Interviewer: The site on this target, a YbjN domain-containing protein from Mycobacterium gordonae, mixes exposed strand backbone and aromatic rings with both acidic and basic side chains. An antibody Fv has to satisfy those polar groups while covering the greasy surface between them.

The target sequence is: MTREDAVRLAQAALRAHGLPNSPGLNAQNYGGFDGWDGPVVFEYDPVRQMLTVLALCYRFRKPPRPGVIAGFQEEERRGTDTGGGAVEFRSDSGGLFLTRSYRHKTDPRRFVEETDELMRAARYWADEVLPNVADRVFGHDH

The starting Fv is: VH: EVQLVESGGGLVQPGGSLRLSCAASGLDIDQYYFRWVRQAPGKGLEWVSLILLLQGPQYADSVKGRFIISRHNSKNILYLQMNSLRAEDTAVYFCARIGRGGGLDVWGQGTAVTVSA VL: DIQLTQSPSFLSASVGDRVTITCRASQGISNKLAWYQQKPGRAPKLLIYAASTLQSGVPSRFSGSGSGTVFTLTISSLQPEDFATYYCQQSYNYRVTFGQGTKLEIK

Predicted starting complex, target first:
Amino acid sequence: MTREDAVRLAQAALRAHGLPNSPGLNAQNYGGFDGWDGPVVFEYDPVRQMLTVLALCYRFRKPPRPGVIAGFQEEERRGTDTGGGAVEFRSDSGGLFLTRSYRHKTDPRRFVEETDELMRAARYWADEVLPNVADRVFGHDH
Amino acid sequence: EVQLVESGGGLVQPGGSLRLSCAASGLDIDQYYFRWVRQAPGKGLEWVSLILLLQGPQYADSVKGRFIISRHNSKNILYLQMNSLRAEDTAVYFCARIGRGGGLDVWGQGTAVTVSA
Amino acid sequence: DIQLTQSPSFLSASVGDRVTITCRASQGISNKLAWYQQKPGRAPKLLIYAASTLQSGVPSRFSGSGSGTVFTLTISSLQPEDFATYYCQQSYNYRVTFGQGTKLEIK
Repeated sequence: MTREDAVRLAQAALRAHGLPNSPGLNAQNYGGFDGWDGPVVFEYDPVRQMLTVLALCYRFRKPPRPGVIAGFQEEERRGTDTGGGAVEFRSDSGGLFLTRSYRHKTDPRRFVEETDELMRAARYWADEVLPNVADRVFGHDH
Repeated sequence: EVQLVESGGGLVQPGGSLRLSCAASGLDIDQYYFRWVRQAPGKGLEWVSLILLLQGPQYADSVKGRFIISRHNSKNILYLQMNSLRAEDTAVYFCARIGRGGGLDVWGQGTAVTVSA
Repeated sequence: DIQLTQSPSFLSASVGDRVTITCRASQGISNKLAWYQQKPGRAPKLLIYAASTLQSGVPSRFSGSGSGTVFTLTISSLQPEDFATYYCQQSYNYRVTFGQGTKLEIK
């Protein structure tokens, strides 16, 4: 999708979340809003012509211990609801996200619904899934 | 176990200043959104302020320009700096975590602020 | 700002009664409505979020319904510990507002 297509989708989501006058994406091709189930970031890659939605599950202040990220990815493979997204760790920010990527023109109403599903799933991961995975990974350490 | 503990309330004269603190335990304060909510004696609940990750500090019109919300992530403390205090600011001040669907799912015990000559 | 109006403002009831409290919004707020219980000298307690979802640890006698502009909190069989003030709160945007409260007293 073009940058203009991505801007229209971002604007639709921002309008739905109380930001009706937003440009959608900034000059660095980022946008986002603060949802009650957590923050959501929009990232447009002009080289790949791809819009990515990132819903934050958890932000690590220090690099996560070995096996922690793999444990979260295994939980995804077990079929735990990701709201249609994928588990992704971004080492530069320390953020664990659920992400969904869009390469084709997408109906703005569907985009807003899918963004909301992703955000709710990220909150479910933060509150319910991550503690259970942490117990599984660290509960075997003595 | 998640806990929020407010402090810094007291008696102050009109035009004075106070800084409220909300100390969090059992969670990292930069993982969630928090509100300051106040309740005047015998009255209902009024939203005061919150700090958004992407859009920054937000304030009720009644306190905008006088109150400053901030946080110290490594200390795990949320602050409310209250300046130019007025009698109508007299209330118990709560900090509360925004939970699923925007409901406030964890509350502190509150700290009392009295603004009186 | 979105105004929330609760009815009734005051309610007297007996243990075992079914109680219903209504919250009306000045505009559509989807399901972005929460219910709180507050006892004197204490912080509010979240009962219901997203209009109808029971908060963890809240007894099942509490339920919520509604969407758009009209919402209800129901207590199916009133217990002695339920005598309190109840508030609704909208979270449609970050400028949240609360209803004026409903005081529920024991008869």

How should we read the answers?

Designer: Every structure and binding verdict here is computed, not measured. Residues marked HC or LC belong to the antibody's heavy or light chain, and unmarked ones to the target, all numbered sequentially along each chain. Each mutant is built on and compared with the working design, the best so far.

Interviewer: HC Leu53, in CDR-H2, rests against Pro39 and hydrogen-bonds through its backbone to Asp34. Would HC Leu53 to Asn count as affinity-maturing?

Designer: No, it erodes predicted affinity. The backbone bond survives, but the Pro39 contact goes. Asparagine is probably too short and polar to cover the proline ring.

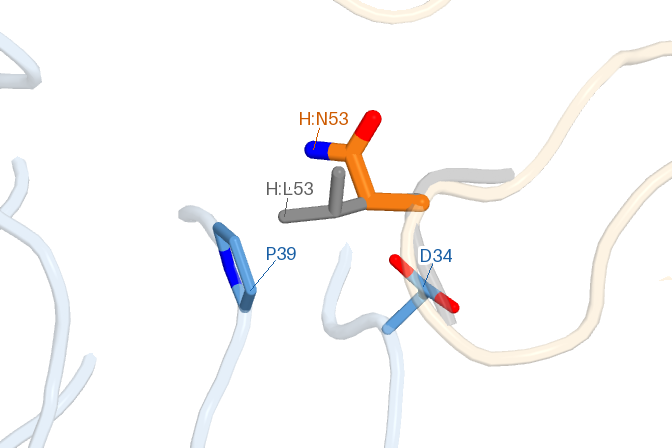
HC Leu53 to Asn beside Asp34 and Pro39, with the old side chain gray, the new one orange and target residues blue. Throughout, dashed lines are the polar contacts of just the one model drawn; the discussion ignores those that don't recur across predictions.

Interviewer: HC Tyr33, in CDR-H1, hydrogen-bonds to Asp34 and lies against it and Gly38. LC Asn93, in CDR-L3, grazes Trp36. Is binding preserved with HC Tyr33 to Trp plus LC Asn93 to Asp?

Designer: No, predicted binding is greatly reduced, and no reliable pose emerges. Tryptophan is bulkier and lacks the hydroxyl, while aspartate brings charge toward an acidic stretch. Either could be responsible.

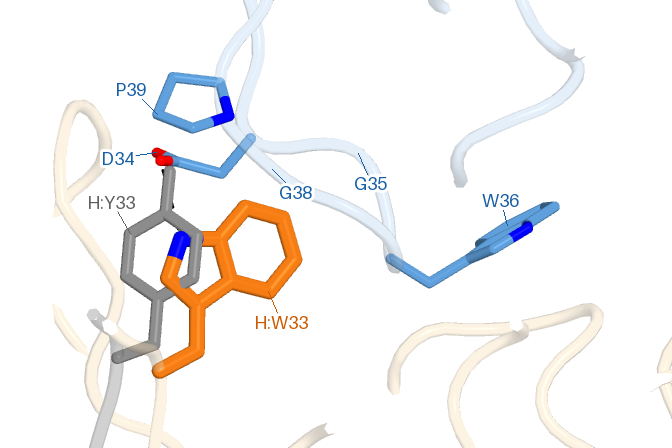
HC Tyr33 to Trp, with Asp34, Trp36, Gly38 and Pro39.

Interviewer: HC Ile29, also in CDR-H1, only brushes Arg61. What does HC Ile29 to Trp do to affinity, together with HC Tyr33 to Ala at the Asp34 contact?

Designer: It reduces predicted affinity sharply, leaving the placement uncertain. Alanine removes both ring and hydroxyl, and tryptophan may distort the loop, but their effects can't be separated.

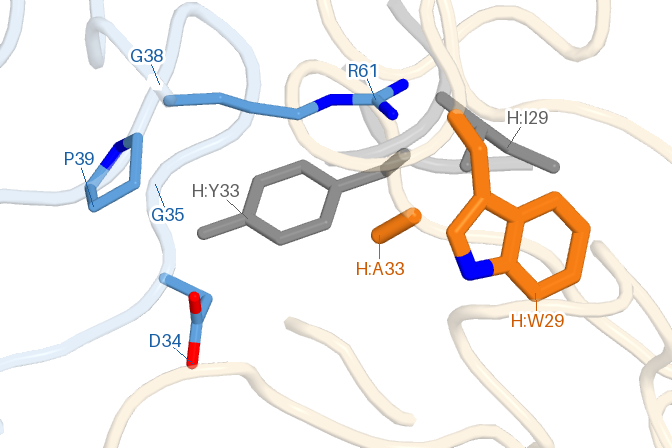
HC Ile29 to Trp and HC Tyr33 to Ala, with Asp34, Gly38, Pro39 and Arg61.

Interviewer: HC Leu54, in CDR-H2, covers Gly32, Phe33 and Asp34, with a backbone hydrogen bond to Asp34. Does HC Leu54 to Asp, paired with HC Tyr33 to Ile, favour binding or disfavour it?

Designer: It strongly disfavours predicted binding, with no dependable pose. A carboxylate beside Asp34 would invite repulsion, and isoleucine can't supply the tyrosine's hydrogen bond. Both may contribute.

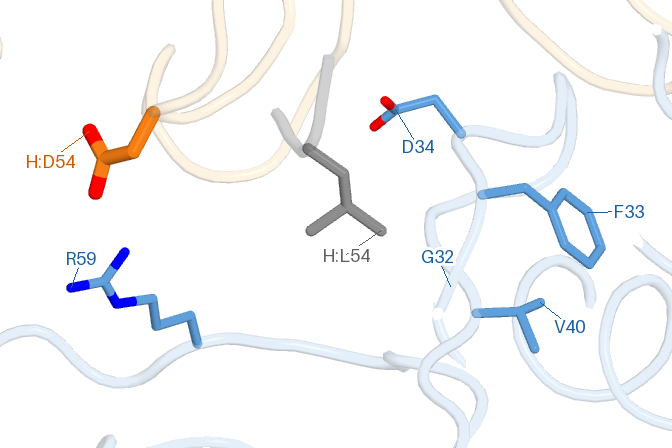
HC Leu54 to Asp, with the mutant overlaid on the earlier pose near Gly32, Phe33 and Asp34.

Interviewer: Next door, HC Gln55 touches Leu19 and bonds through its backbone to Asp34. HC Gln55 to Glu: good idea or bad for binding?

Designer: Bad, by the prediction: binding drops. The backbone bond stays, but the Leu19 contact disappears. The shapes are nearly identical, so the likely cost is negative charge near a leucine and an aspartate.

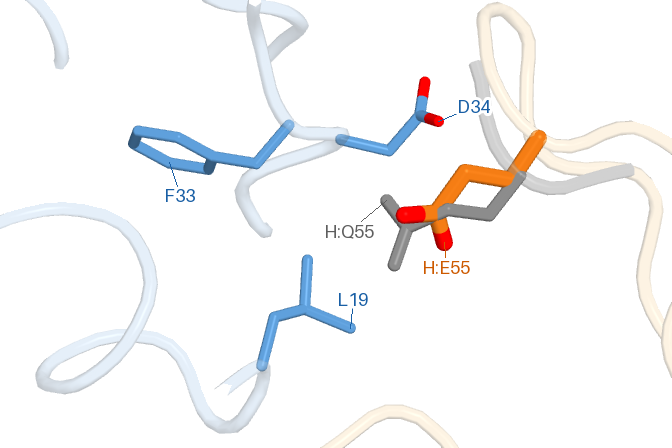
HC Gln55 to Glu, with Leu19, Phe33 and Asp34.

Interviewer: In CDR-H3, HC Arg100 forms salt bridges with Asp127 and Glu128, and HC Gly102 skims Trp36. Is the binder improved by HC Arg100 to Val with HC Gly102 to Pro?

Designer: It appears not; predicted binding is far worse, and the model can't settle on a pose. Valine can't make salt bridges, and proline restricts a backbone that glycine leaves flexible. This pair doesn't tell us which matters.

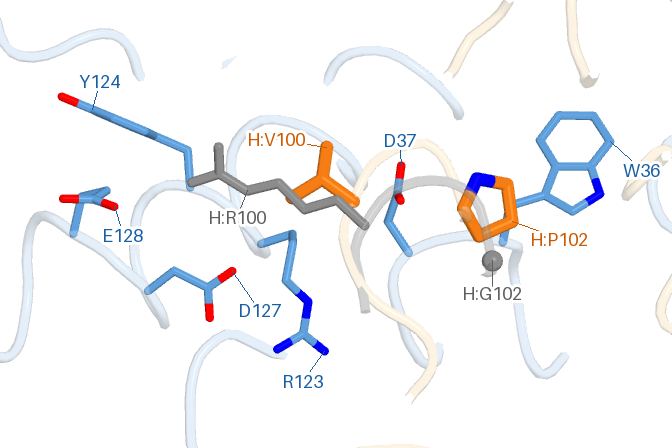
HC Arg100 to Val and HC Gly102 to Pro, with Trp36, Asp37, Arg123, Asp127 and Glu128.

Interviewer: HC Gly99, in the same loop, makes only glancing contact with Trp36, Asp37 and Arg123. Would HC Gly99 to Arg mature affinity?

Designer: No, predicted affinity stays about flat, so the glycine remains. The arginine reaches Asp127 for a salt bridge but also approaches Arg123, and attraction and repulsion may cancel. HC Leu50 picks up Trp36 without evident benefit.

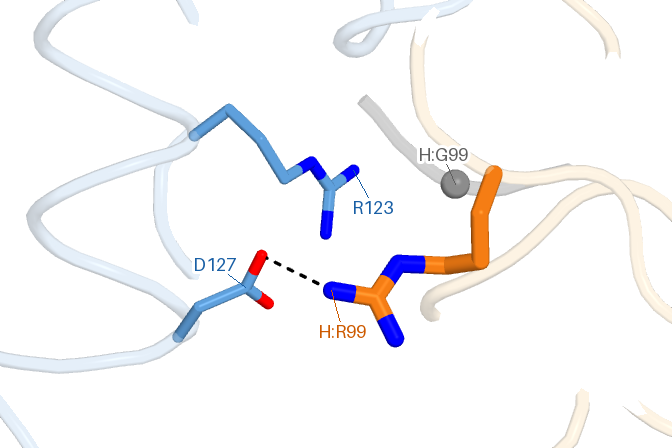
HC Gly99 to Arg, with Arg123 and Asp127.

Interviewer: HC Gln31, in CDR-H1, leans on Tyr58 and hydrogen-bonds to the Arg59 backbone, while HC Leu53 still contacts Pro39 and Asp34. Is binding preserved with HC Gln31 to Asn and HC Leu53 to Gln?

Designer: Preserved and improved, in the prediction, so both enter the working design. HC Asn31 keeps the old contacts. HC Gln53 keeps its own and adds a hydrogen bond to Arg59, while HC Asp30 settles against Arg61. Glutamine's extra length over asparagine may let it cover the proline and still offer an amide, though the credit belongs to the pair.

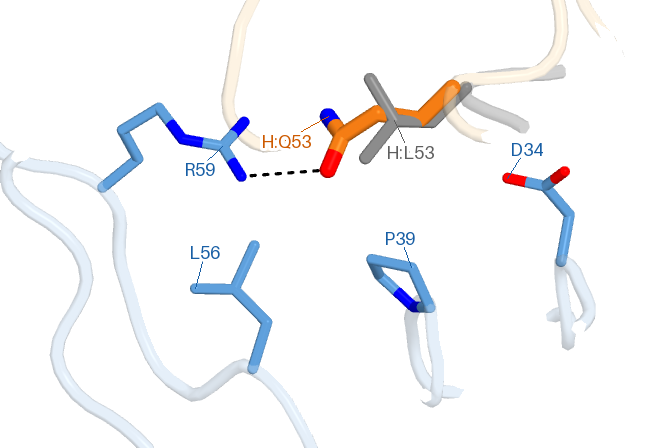
HC Leu53 to Gln, with Asp34, Pro39, Leu56 and Arg59.

Interviewer: HC Leu54 now spans Gly32, Phe33, Asp34 and Pro39, and LC Asn93 still grazes Trp36. What do HC Leu54 to Ile and LC Asn93 to Val do to affinity?

Designer: They raise predicted affinity, and both are carried forward. HC Ile54 makes the same contacts, LC Val93 has no lasting contact, and HC Gln55 gains a hydrogen bond to the Gly32 backbone. Beta-branched residues might steady their loops, but the contacts don't establish a cause.

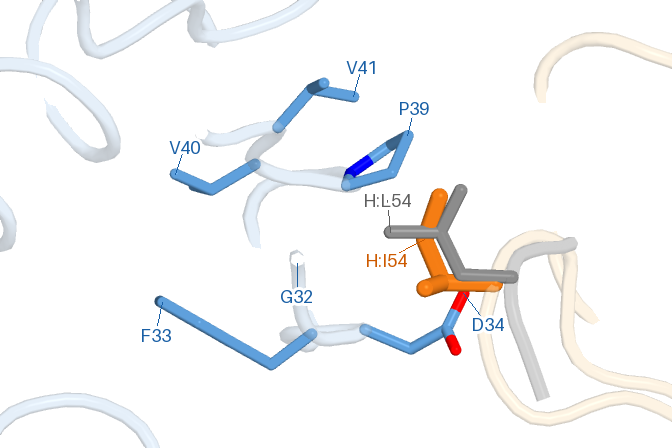
HC Leu54 to Ile, with Gly32, Phe33, Asp34 and Pro39.

Interviewer: HC Tyr33 now touches Trp36 as well as bonding to Asp34, and HC Ile98, in CDR-H3, also sits against Trp36. Does HC Tyr33 to Asp with HC Ile98 to Val favour binding or disfavour it?

Designer: It disfavours predicted binding heavily. The valine still reaches Trp36, but the aspartate loses the tyrosine's contacts and puts its charge beside Asp34. Replacing a hydrogen bond with repulsion seems the likelier problem.

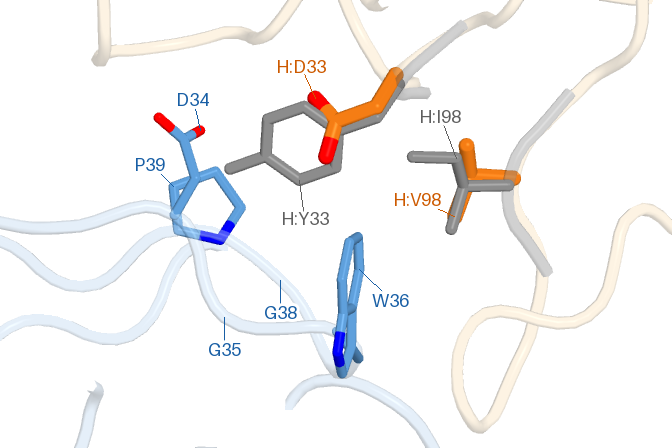
HC Tyr33 to Asp and HC Ile98 to Val, with Asp34, Gly35, Trp36 and Gly38.

Interviewer: Take HC Ile54 to Leu, over the strand from Gly32 to Asp34, with HC Ile98 to Glu, at the Trp36 contact. Good idea or bad?

Designer: Bad; modelled binding drops. The leucine keeps the strand contacts and adds Val41, but the glutamate lets go of Trp36. LC Tyr94 loses Asp34, and HC Gln55 loses Gly32. New contacts elsewhere, including LC Lys32 on Trp36, don't compensate. Charge probably suits the indole face poorly, though the reversion to leucine may also cost something.

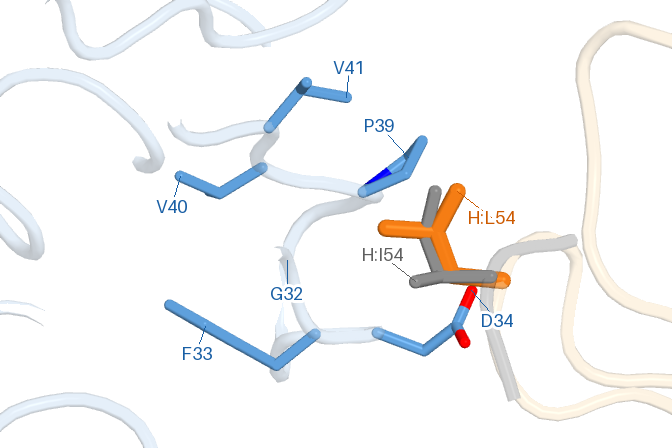
HC Ile54 to Leu, with Gly32, Phe33, Asp34, Pro39 and Val41.

Interviewer: HC Arg35, at the end of CDR-H1, scarcely reaches Trp36. Is the binder improved by HC Arg35 to Ala?

Designer: It appears so: predicted binding improves, and alanine joins the working design. It has no persistent target contact itself. HC Tyr33 gains a hydrogen bond to the Gly35 backbone, while HC Gln55 loses its bond to Gly32. Removing a bulky, charged neighbour may let the tyrosine seat better.

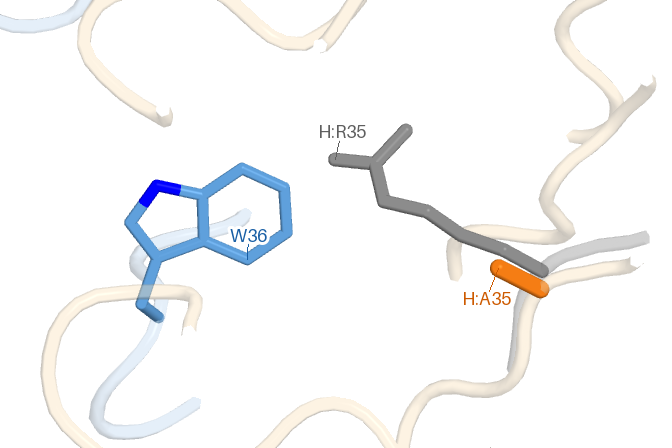
HC Arg35 to Ala, with Trp36.

Interviewer: So HC Tyr33 bonds to Asp34 and Gly35, and lies against Asp34, Trp36 and Gly38. Would HC Tyr33 to Asn, alone, be affinity-maturing?

Designer: No, it erodes computed affinity. Asparagine makes only faint contact with Asp34 and Trp36, and HC Leu52 meeting Trp36 doesn't make up for it. This isolates the tyrosine's contribution: a small polar group apparently lacks the necessary reach and surface.

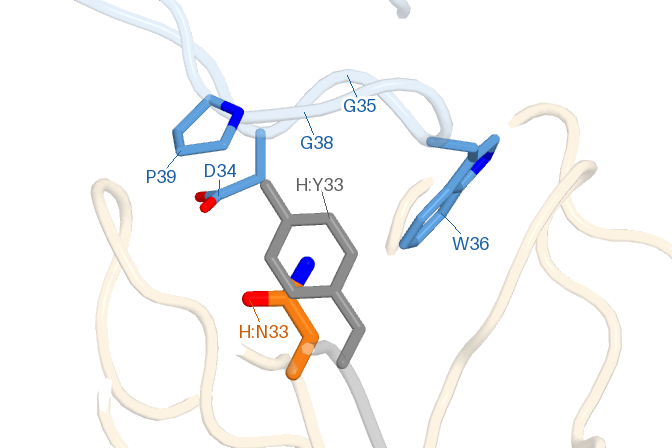
HC Tyr33 to Asn, with Asp34, Gly35, Trp36 and Gly38.

Interviewer: HC Asp28, in CDR-H1, hydrogen-bonds to Tyr58 and forms a salt bridge with Arg61. HC Leu52, in CDR-H2, rests on Asp34. Is binding preserved with HC Asp28 to Arg and HC Leu52 to Asn?

Designer: No, predicted binding falls a long way. The asparagine still touches Asp34 and the arginine still bonds to Tyr58, but it now confronts Arg61 with like charge. HC Asp30 no longer presses against Arg61, and framework HC Asn76 loses its hydrogen bond there. Charge reversal is the natural suspect, although it isn't isolated.

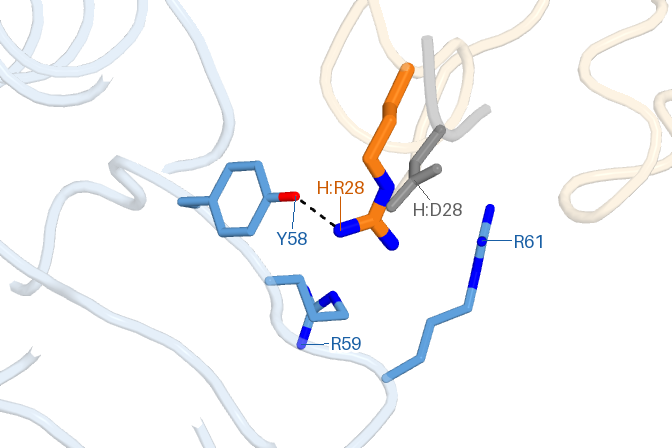
HC Asp28 to Arg, with Tyr58, Arg59 and Arg61.

Interviewer: HC Tyr33 and HC Leu52 both contact Asp34, the tyrosine with a hydrogen bond. What do HC Tyr33 to Phe and HC Leu52 to Phe do to affinity?

Designer: They reduce predicted affinity greatly. Both rings touch Asp34, and HC Phe33 also covers Gly35, Gly38 and Pro39, but the tyrosine's hydrogen bonds and Trp36 contact are gone. Covering a carboxylate without a hydrogen-bond partner is probably costly, and the larger HC Phe52 may add crowding.

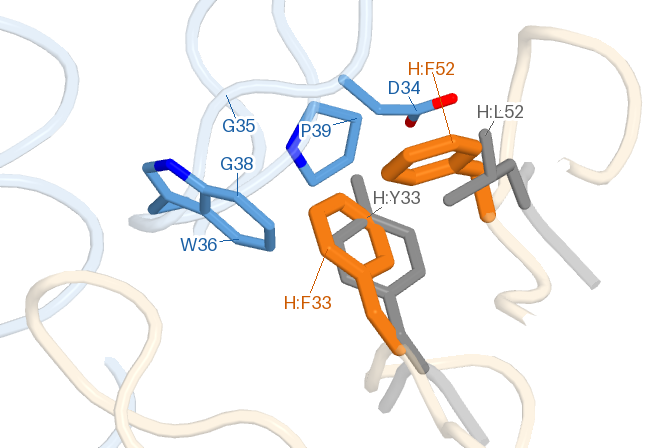
HC Tyr33 to Phe and HC Leu52 to Phe, with Asp34, Gly35, Trp36, Gly38 and Pro39.

Interviewer: HC Arg100 now pairs with Asp127 while lying against the like-charged Arg123. Does HC Arg100 to Asn favour binding or disfavour it?

Designer: Neither, it seems; predicted binding is about the same, and the arginine stays. Asparagine just brushes Arg123, shedding salt bridge and repulsion together. That suggests the earlier valine and proline mutant suffers from something beyond lost charge.

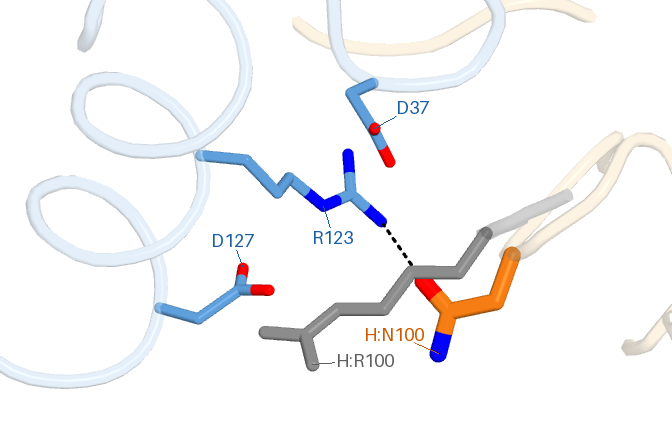
HC Arg100 to Asn, with Asp37, Arg123 and Asp127.

Interviewer: HC Leu52 sits on Asp34 and HC Ile98 on Trp36. HC Leu52 to His with HC Ile98 to Leu: good idea or bad?

Designer: Bad; expected binding drops. Both new residues keep the same partners, so the contacts don't explain the loss.

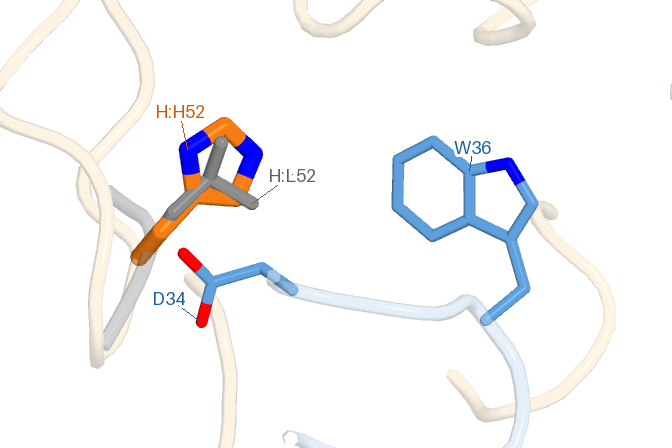
HC Leu52 to His, with Asp34 and Trp36.

Interviewer: Which design comes out best overall?

Designer: The one carrying HC Gln31 to Asn, HC Arg35 to Ala, HC Leu53 to Gln, HC Leu54 to Ile and LC Asn93 to Val. It is predicted to bind far better than the start, with a confidently modelled interface.

Its sequence is: VH: EVQLVESGGGLVQPGGSLRLSCAASGLDIDNYYFAWVRQAPGKGLEWVSLILQIQGPQYADSVKGRFIISRHNSKNILYLQMNSLRAEDTAVYFCARIGRGGGLDVWGQGTAVTVSA VL: DIQLTQSPSFLSASVGDRVTITCRASQGISNKLAWYQQKPGRAPKLLIYAASTLQSGVPSRFSGSGSGTVFTLTISSLQPEDFATYYCQQSYVYRVTFGQGTKLEIK

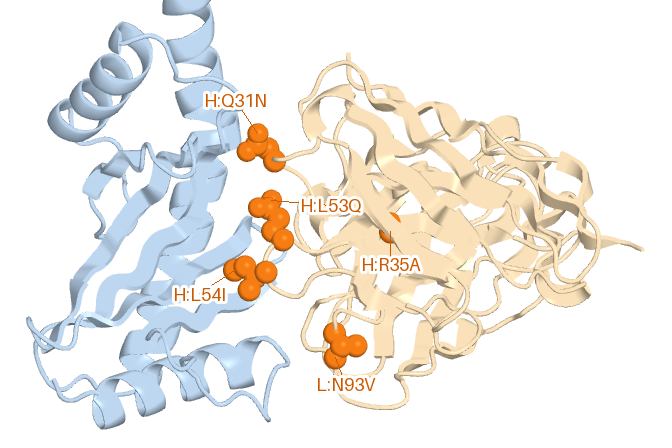
The whole final complex, with the target pale blue, the binder pale orange and side chains that differ from the start as orange spheres.

Interviewer: What does this target want from a binder?

Designer: The predictions favour a close grip on the stretch from Gly32 to Pro39. HC Tyr33 supplies both ring and hydroxyl, and every mutant replacing it fares worse. A small HC Ala35 nearby seems to help. CDR-H2 holds Asp34 through its backbone, with aliphatic side chains at HC 52 and 54, glutamine at HC 53 to reach Pro39, and neutral glutamine at HC 55. Trp36 is best served by nonpolar or aromatic company from HC Ile98 and LC Tyr94.

Further along, the predictions favour HC Asp28 and HC Asp30 against Arg61, and an amide at HC 31 for the Arg59 backbone. They argue against acids near Asp34 or Trp36, and against positive charge facing Arg61. A salt bridge to Asp127 appears to buy little, probably because Arg123 is so close.